Biochemist: The target is a core-binding (CB) domain-containing protein from Bradyrhizobium, and the binder is a minibinder.
Target sequence: MAGRLKPLDVERQTKPGKYADGDGLYLIITGPTSKSWSYRYWKDGKERWHGLGSLKEVSLKDARLARDAARLRVKGDRSTAGVDIVQERRKAREESKAIEAKVGLPTFEECAEVYIRTNWSTWSVKHRDQWPSSLKRYAYPTIGKLTIPEIKPSHMYDLLKPIWVEKRETANRVRGRIETIIAKNVDIDDPDFRNPAELTRQLREKLPKRPKRMMMLKLQ
Starting binder: MSPEAKLLRQMVIEVRQNPDTKSMDPIYEKYIEELGEFSGNGSPQSQFSLAHLDYYYEKAKEAER

Predicted complex (target, then binder):
């Protein structure tokens, strides 16, 4: 039977618990002054509890209206698939957190340019040529616009794979230069940092193997 | 996050919100002082933080041309 809660009972009840009104609406009490509304539903085999607001801000009447609206959203119709409201909010929150984590961080290209400028006067003519050109050619297309925390071992695999066999010496130099730039731009106090450009056993085993014939040509 | 890393992040946000050279003069004066405190302590990160400030200042000047 829908509409089981009475306004007076909602005000008077202080015992912690979940009190059903019907059609998925519940009054949730966790303390004498901590009362809120939730909509319980099932979607894709999962039970969900969608918050509808505090009793301080949402009356029983308005909670019922909000429950009816949420129920229509979850159920959907012939032209619109129903939605998992809780899952959509979780996804949106996680996306917002990821965006905020990137705000105010330099990109790899910016970090590389700073590194090159800082070391310029101490470098040989060879280093002054090779550092900018190799990074521009082999690193920036894959990681140049990424922030340091966004760079993963899979990006290193992607940028090294095309040159690992045919240009092994260049590939090793590029990997080492990326590793150095990343290391200089990580908080020295971050105990959880692991350099994604490190040539781990896992990365080495995934990169293509050098053919025996190619190795012979390099030795000649 | 270290105080130096928080300060660098705060500086980059402020720089990106104010890309022209006139806006960069107050930002540069503010952050050269604040980052200079860490540089006086000899922190390896402080030198790169100051280099980032200089880079963004120069980029803002280049964008005006």
């Amino acid at each position: 039977m829908a509409g089981r809660l009475k306004p007076l009972d909602v005000e008077r009840q202080t015992k912690p618990g979940k009190y059903a009104d019907g059609d998925g609406l519940y009054l949730i009490i966790t303390g004498p002054t901590s009362k809120s509304w939730s909509y319980r539903y099932w979607k894709d085999g999962k039970e969900r509890w969608h918050g509808l607001g505090s009793l301080k801000e949402v009356s029983l009447k308005d909670a019922r209206l909000a429950r009816d609206a949420a129920r229509l959203r979850v159920k959907g119709d012939r032209s619109t698939a129903g939605v998992d409201i809780v899952q959509e909010r979780r996804k949106a929150r996680e996306e917002s957190k990821a965006i905020e984590a990137k705000v105010g961080l330099p990109t790899f290209e910016e970090c590389a340019e700073v590194y090159i400028r800082t070391n310029w006067s101490t470098w040989s003519v060879k280093h002054r040529d090779q550092w900018p050109s190799s990074l521009k050619r082999y690193a920036y297309p894959t990681i140049g616009k990424l922030t340091i925390p966004e760079i993963k071992p899979s990006h290193m695999y992607d940028l090294l794979k095309p040159i690992w066999v045919e240009k092994r010496e260049t590939a090793n130099r590029v990997r080492g230069r990326i590793e150095t730039i990343i290391a200089k731009n990580v908080d020295i106090d971050d105990p959880d940092f692991r350099n994604p450009a490190e040539l781990t056993r896992q990365l080495r085993e995934k990169l293509p193997k050098r053919p025996k014939r190619m190795m012979m040509l390099k030795l000649q | 996050m270290s105080p130096e890393a928080k300060l660098l992040r705060q500086m980059v946000i402020e720089v990106r919100q104010n890309p022209d050279t006139k806006s960069m003069d107050p930002i540069y004066e503010k952050y050269i002082e604040e980052l200079g405190e860490f540089s006086g302590n000899g922190s390896p990160q402080s030198q790169f933080s100051l280099a980032h400030l200089d880079y963004y200042y120069e980029k803002a000047k280049e964008a005006e041309r």
Every structure and every outcome we discuss is a prediction model's reading of the interface, not a bench measurement. The first variant carries F to R at position 48, A to L at position 51 and H to F at position 52, all in the binder's helix 3. How does it fare?

Structural biologist: The predicted effect is positive, and large, so this variant becomes the parent. In the start, binder H52 packs against target P106, C111 and V114 and hydrogen-bonds to target N185. F52 gives up that hydrogen bond, keeps the packing and adds E110. R48 and L51 make only light contacts, while binder Y55 gains a hydrogen bond to target E113. Phenylalanine's apolar ring probably suits this patch better than histidine's, but the changes came together, so none can be credited alone.

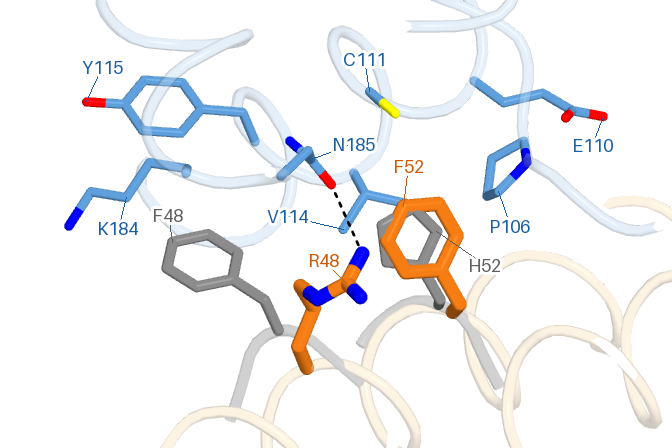
H to F at position 52 and F to R at position 48, with the old side chains gray, the new ones orange and target residues including P106, C111, V114 and N185 blue. These views use one predicted model apiece and draw its polar contacts as dashes; the description keeps to bonds found in a majority of the models.

Biochemist: Next, A to E at position 5 and V to I at position 12, both in helix 1, plus E to K at position 62 in helix 3.

Structural biologist: Strongly negative, by prediction; the parent stays. The binder settles in a different pose. There, E5 pairs with target K102, but I12 only grazes I99, whereas V12 packed on target G104 and P106. K62 touches nothing steadily, where E62 had a salt bridge with target R117. Swapping an acid for a base opposite an arginine is a plausible part of the problem, though the bundle doesn't isolate it.

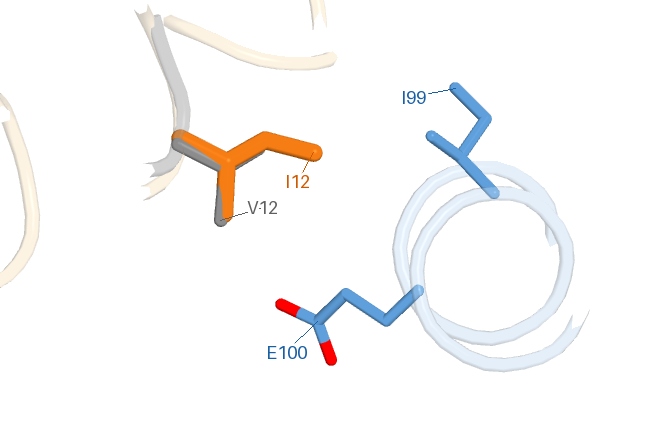
V to I at position 12, with the old binder laid onto the new pose, near target I99 and E100.

Biochemist: The following variant has A to D at position 5, R to G at position 48 and K to E at position 59.

Structural biologist: Here too the predicted effect is negative and large, and the parent is kept. The pose moves again, and none of the new residues holds a steady target contact. In the parent all of them were peripheral: A5 near target D187, R48 near K184 and N185, K59 near E113 and R117. Glycine has no side chain to reach with, which may contribute, but such light contacts don't fully explain so large a drop.

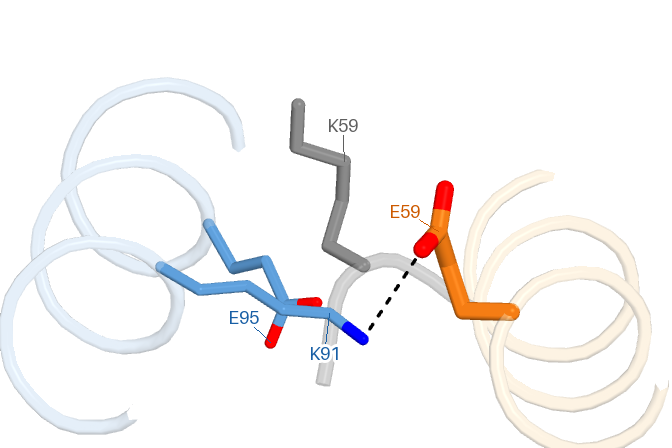
K to E at position 59, with the old binder laid onto the new pose, near target K91 and E95.

Biochemist: Now a single change: L to K at position 8, in helix 1.

Structural biologist: The effect is predicted to be positive, and this variant is the new parent. L8 skims target G104 and P106; K8 packs on P106 more firmly. Binder R48, in helix 3, also gains a hydrogen bond from its side chain to the backbone of target K184. Because the change stands alone, the gain belongs to it. Lysine's long chain can lie along an apolar residue while its charge stays in water, which may be why it does well here.

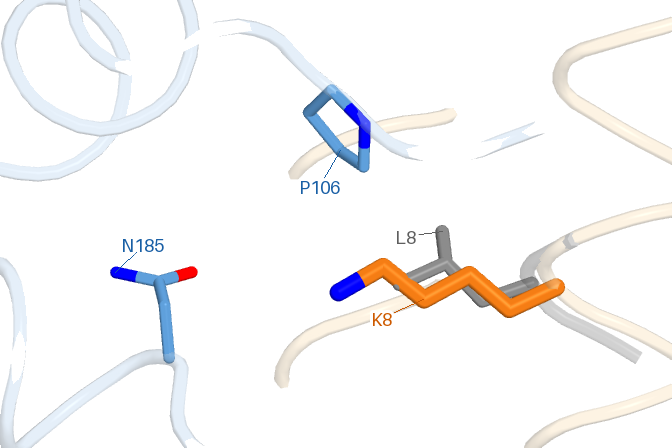
L to K at position 8, with target P106 and N185.

Biochemist: What about K to E at position 8, F to I at position 52 and E to Q at position 58?

Structural biologist: Negative, with a large predicted drop, so the parent remains. The model can't settle on a placement for this variant, so there are no new contacts to read. In the parent, K8 packs on target P106, F52 packs on P106, C111 and V114, and E58 lies lightly against R117. Losing the aromatic ring at 52 is a reasonable suspect, but only a suspect.

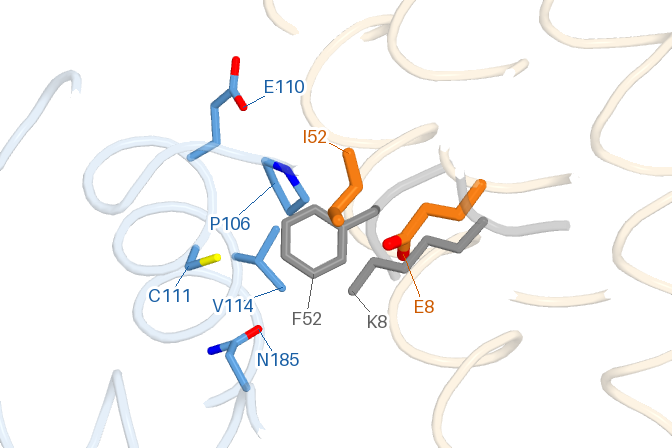
F to I at position 52 and K to E at position 8, with target P106, E110, C111, V114 and N185.

Biochemist: The next variant combines G to D at position 40 and N to K at position 41, in helix 2, with Q to I at position 45 in helix 3.

Structural biologist: Its predicted effect is positive, and it takes over as the parent. Positions 40 and 41 have no steady target contact before or after. At 45, glutamine only grazes target I188, while isoleucine packs on D187. Binder K8 now packs on D187 as well. The visible improvement is therefore around D187, perhaps helped by isoleucine's bulkier, apolar side chain, but the helix 2 changes can't be ruled out as contributors.

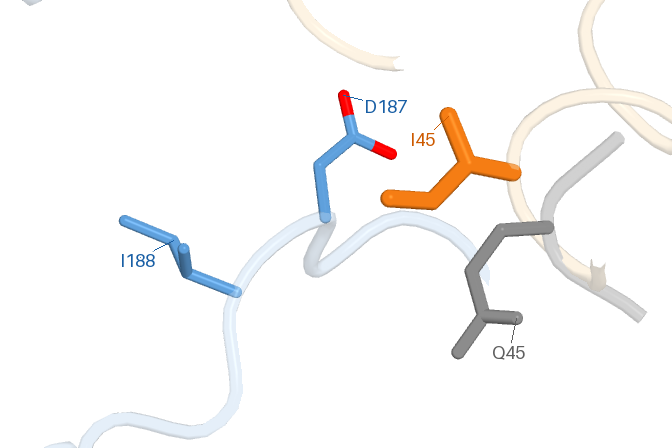
Q to I at position 45, with target D187 and I188.

Biochemist: Then K to L at position 8, I to E at position 13 and R to Q at position 48.

Structural biologist: The prediction is negative, though not among the largest drops, and the parent holds. K8 and R48 both form salt bridges with target D187 in the parent; L8 and Q48 cannot. R48's side chain also loses its hydrogen bonds to the backbone of K184 and V186, leaving one to N185. E13 only grazes V103 and G104, where I13 packed. Removing two positive charges beside an aspartate is the likeliest cost, with the share of each change unknown.

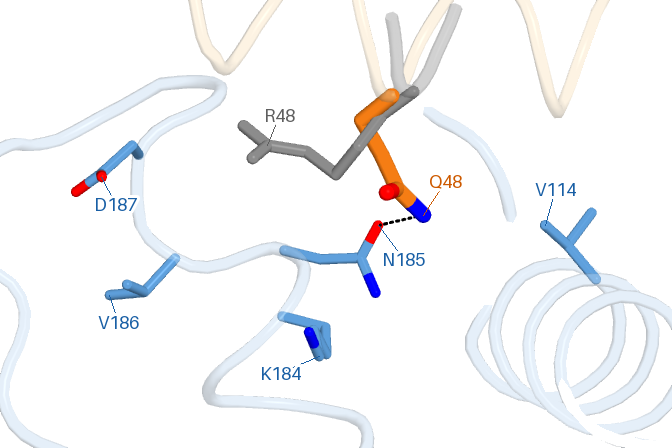
R to Q at position 48, with target V114, K184, N185, V186 and D187.

Biochemist: Another single change: F to W at position 52.

Structural biologist: A large negative effect is predicted, and the parent stays. This change is alone, so the loss is its own. F52 packs on target P106, E110, C111 and V114; with tryptophan, the model finds no placement it trusts. Tryptophan is aromatic too, so the trouble may be its greater size, but without a reliable pose the contacts can't confirm that.

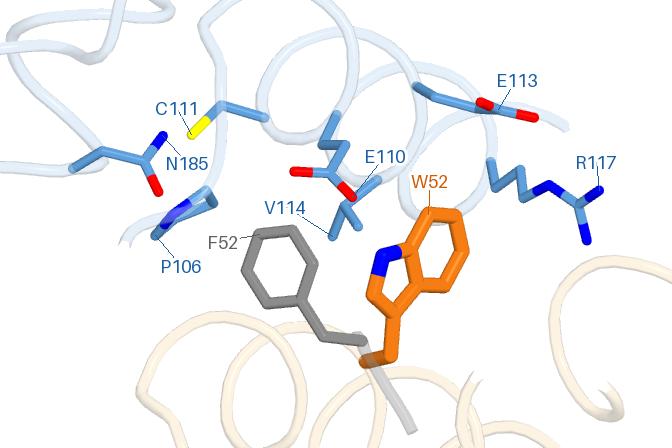
F to W at position 52, with target residues including P106, E110, C111, V114 and R117.

Biochemist: How about I to Q at position 45, R to F at position 48 and F to L at position 52?

Structural biologist: Predicted to be strongly negative; no change of parent. L52 keeps only P106 from F52's set of target contacts. F48 packs on V114 and N185 but gives up the salt bridge with D187 and the backbone hydrogen bonds. Q45 still packs on D187, so its contacts show no loss. Binder K8 and V12 also let go of P106. The smaller, non-aromatic leucine and the missing charge at 48 both look costly, and they can't be separated.

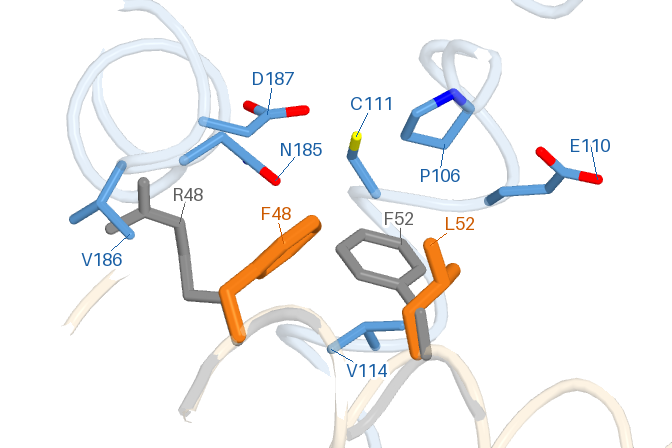
R to F at position 48 and F to L at position 52, with target P106, E110, C111, V114, N185, V186 and D187.

Biochemist: Next come V to I at position 12, R to Q at position 16 and E to Q at position 62.

Structural biologist: The effect is negative by prediction, at a moderate size, and the parent is retained. I12 packs on the same target residues as V12: G104, L105 and P106. Q16 still hydrogen-bonds to target backbone, but R16's salt bridge with E110 is gone, as is E62's with R117. Both glutamines are neutral, so losing two charge pairs is the natural inference.

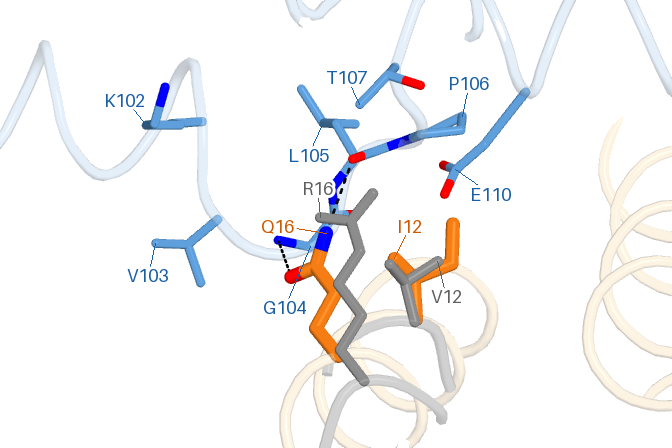
V to I at position 12 and R to Q at position 16, with target residues K102 to T107 and E110.

Biochemist: A single change again: Y to H at position 55, in helix 3.

Structural biologist: That one is predicted to be negative, and the parent stands. The loss can be pinned on this change, yet the contacts account for little of it. H55 still packs on target E113 and V114 and hydrogen-bonds to E113 and R117, and binder K59 even gains a salt bridge with E113. What goes is the packing on E110 and R117. Histidine's ring is smaller and more polar than tyrosine's, which may reduce the burial.

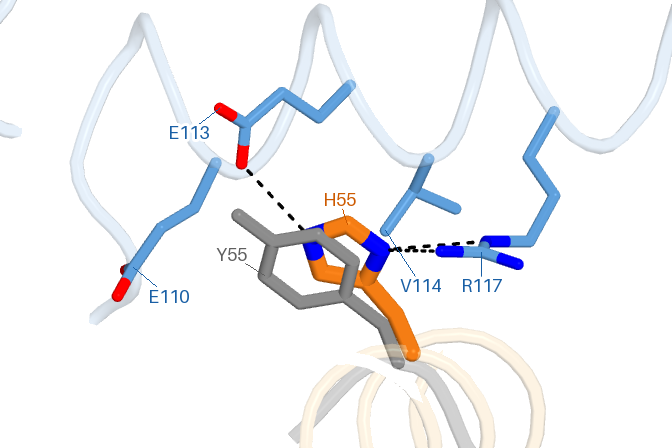
Y to H at position 55, with target E110, E113, V114 and R117.

Biochemist: Now K to R at position 8, R to E at position 48 and K to Q at position 59.

Structural biologist: The predicted effect is negative and large, so the parent is unchanged. R8 keeps the positive charge but only grazes target G104, P106 and N185, without K8's salt bridge to D187. E48 pairs with K184 instead of D187. I45 loses its packing on D187, and V12 its packing on L105 and P106. An acid at 48 would be repelled by D187, a likely contributor within the bundle.

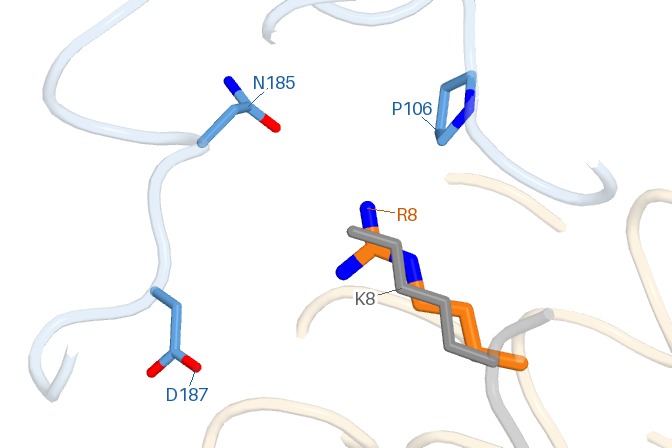
K to R at position 8, with target P106, N185 and D187.

Biochemist: And R to Y at position 9, V to P at position 12 and I to V at position 45?

Structural biologist: Negative again in the prediction, by a wide margin; the parent is kept. R9's side chain hydrogen-bonds to the backbone of target E100 and V103, and Y9 retains only packing on L105. P12 touches G104 alone, V45 barely meets D187, and K8 loses P106 and D187. Proline is a poor fit within a helix, so it may disturb helix 1, though the other changes could matter as much.

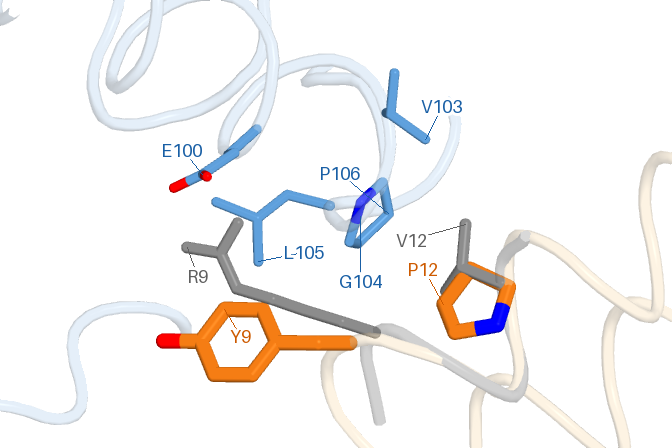
R to Y at position 9 and V to P at position 12, with target E100, V103, G104, L105 and P106.

Biochemist: The next set is R to Q at position 9, L to F at position 51 and E to A at position 58.

Structural biologist: A strongly negative effect is predicted, and the parent remains. Q9 packs on target G104 but makes none of R9's backbone hydrogen bonds. F51 shifts from V114 to T118, and A58 lies lightly against R117, just as E58 did. Glutamine is shorter than arginine and uncharged, which probably explains the lost reach at 9, but the bundle leaves the blame shared.

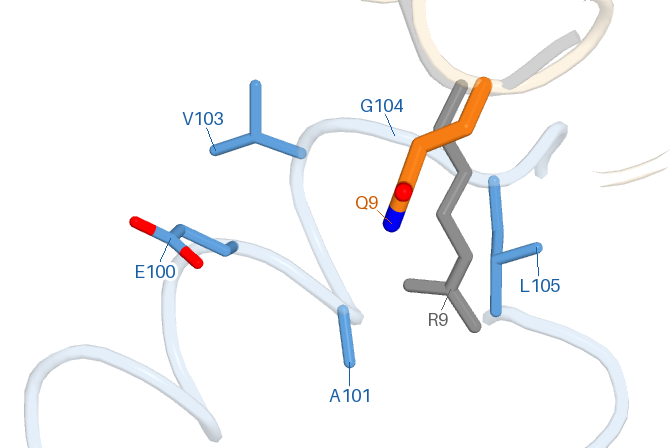
R to Q at position 9, with target E100, A101, V103, G104 and L105.

Biochemist: Then E to L at position 34, in helix 2, with I to E at position 45 and F to L at position 52.

Structural biologist: The model expects a large negative effect, and the parent stays in place. It offers no dependable pose, so only the parent's contacts can guide us. E34 has none with the target, I45 packs on D187, and F52 fills the patch around P106, C111 and V114. Placing an acid at 45 beside target D187 invites repulsion, one possible cause among several.

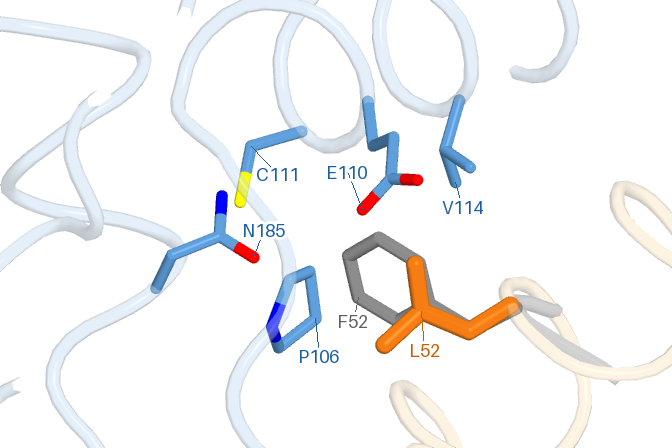
F to L at position 52, with the variant laid onto the parent's pose, near target P106, E110, C111, V114 and N185.

Biochemist: V to I at position 12, K to L at position 59 and E to R at position 62?

Structural biologist: Negative and large, as predicted, so the parent is not replaced. Once more no pose is reliable. In the parent, V12 packs on target G104, L105 and P106, K59 grazes E113 and R117, and E62 forms a salt bridge with R117. Arginine at 62 would put like charges face to face, a sensible suspicion that this bundle can't prove.

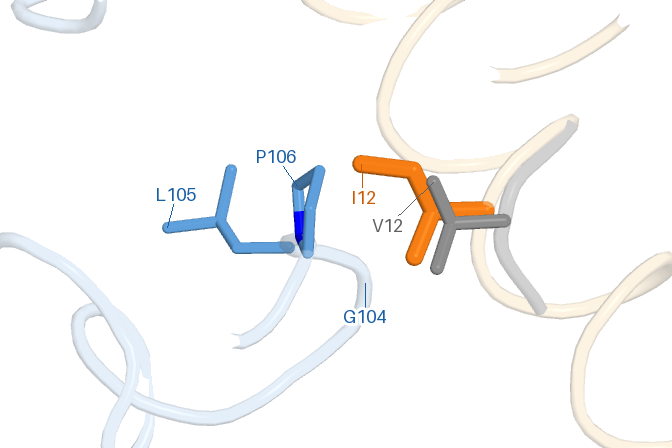
V to I at position 12, with the variant laid onto the parent's pose, near target G104, L105 and P106.

Biochemist: Which design is the overall best, then?

Structural biologist: The parent that has stood since the changes at 40, 41 and 45. It also carries K8, R48, L51 and F52. Against the start, its predicted effect is positive and large, with a confidently modelled interface.
Final binder: MSPEAKLKRQMVIEVRQNPDTKSMDPIYEKYIEELGEFSDKGSPISQRSLLFLDYYYEKAKEAER

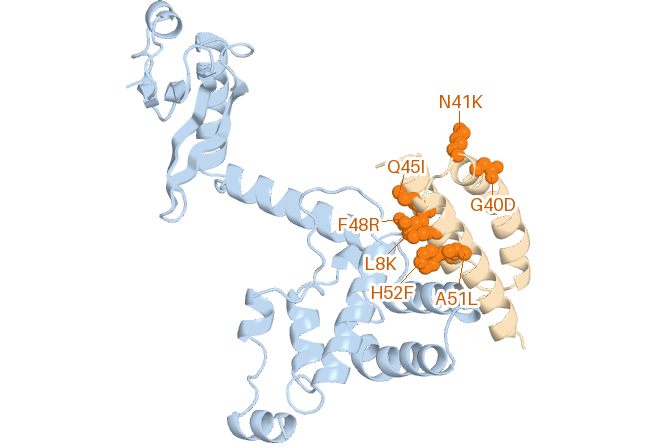
The whole final complex, with the target pale blue, the binder pale orange and the side chains that differ from the start as orange spheres.

Biochemist: So what does this target want from a binder?

Structural biologist: The predictions favor phenylalanine at 52, against the target's P106, C111 and V114. Tryptophan alone fails there, and isoleucine and leucine fail in bundles. They favor tyrosine at 55, since histidine alone is worse. Lysine at 8 beats leucine on its own, and near target D187 it works alongside R48. Every replacement of R48 tried falls short, though always with other changes.

In helix 1, keep arginine at 9 and 16, for the target's backbone and E110, and apolar side chains at 12 and 13. Valine is the safer choice at 12, although isoleucine was never tested alone. In helix 3, isoleucine at 45 and an acid at 62, facing target R117, are favored with the same doubt.

What to avoid is acids near D187, bases facing R117, and any swap at 52 that changes the ring's size or removes it.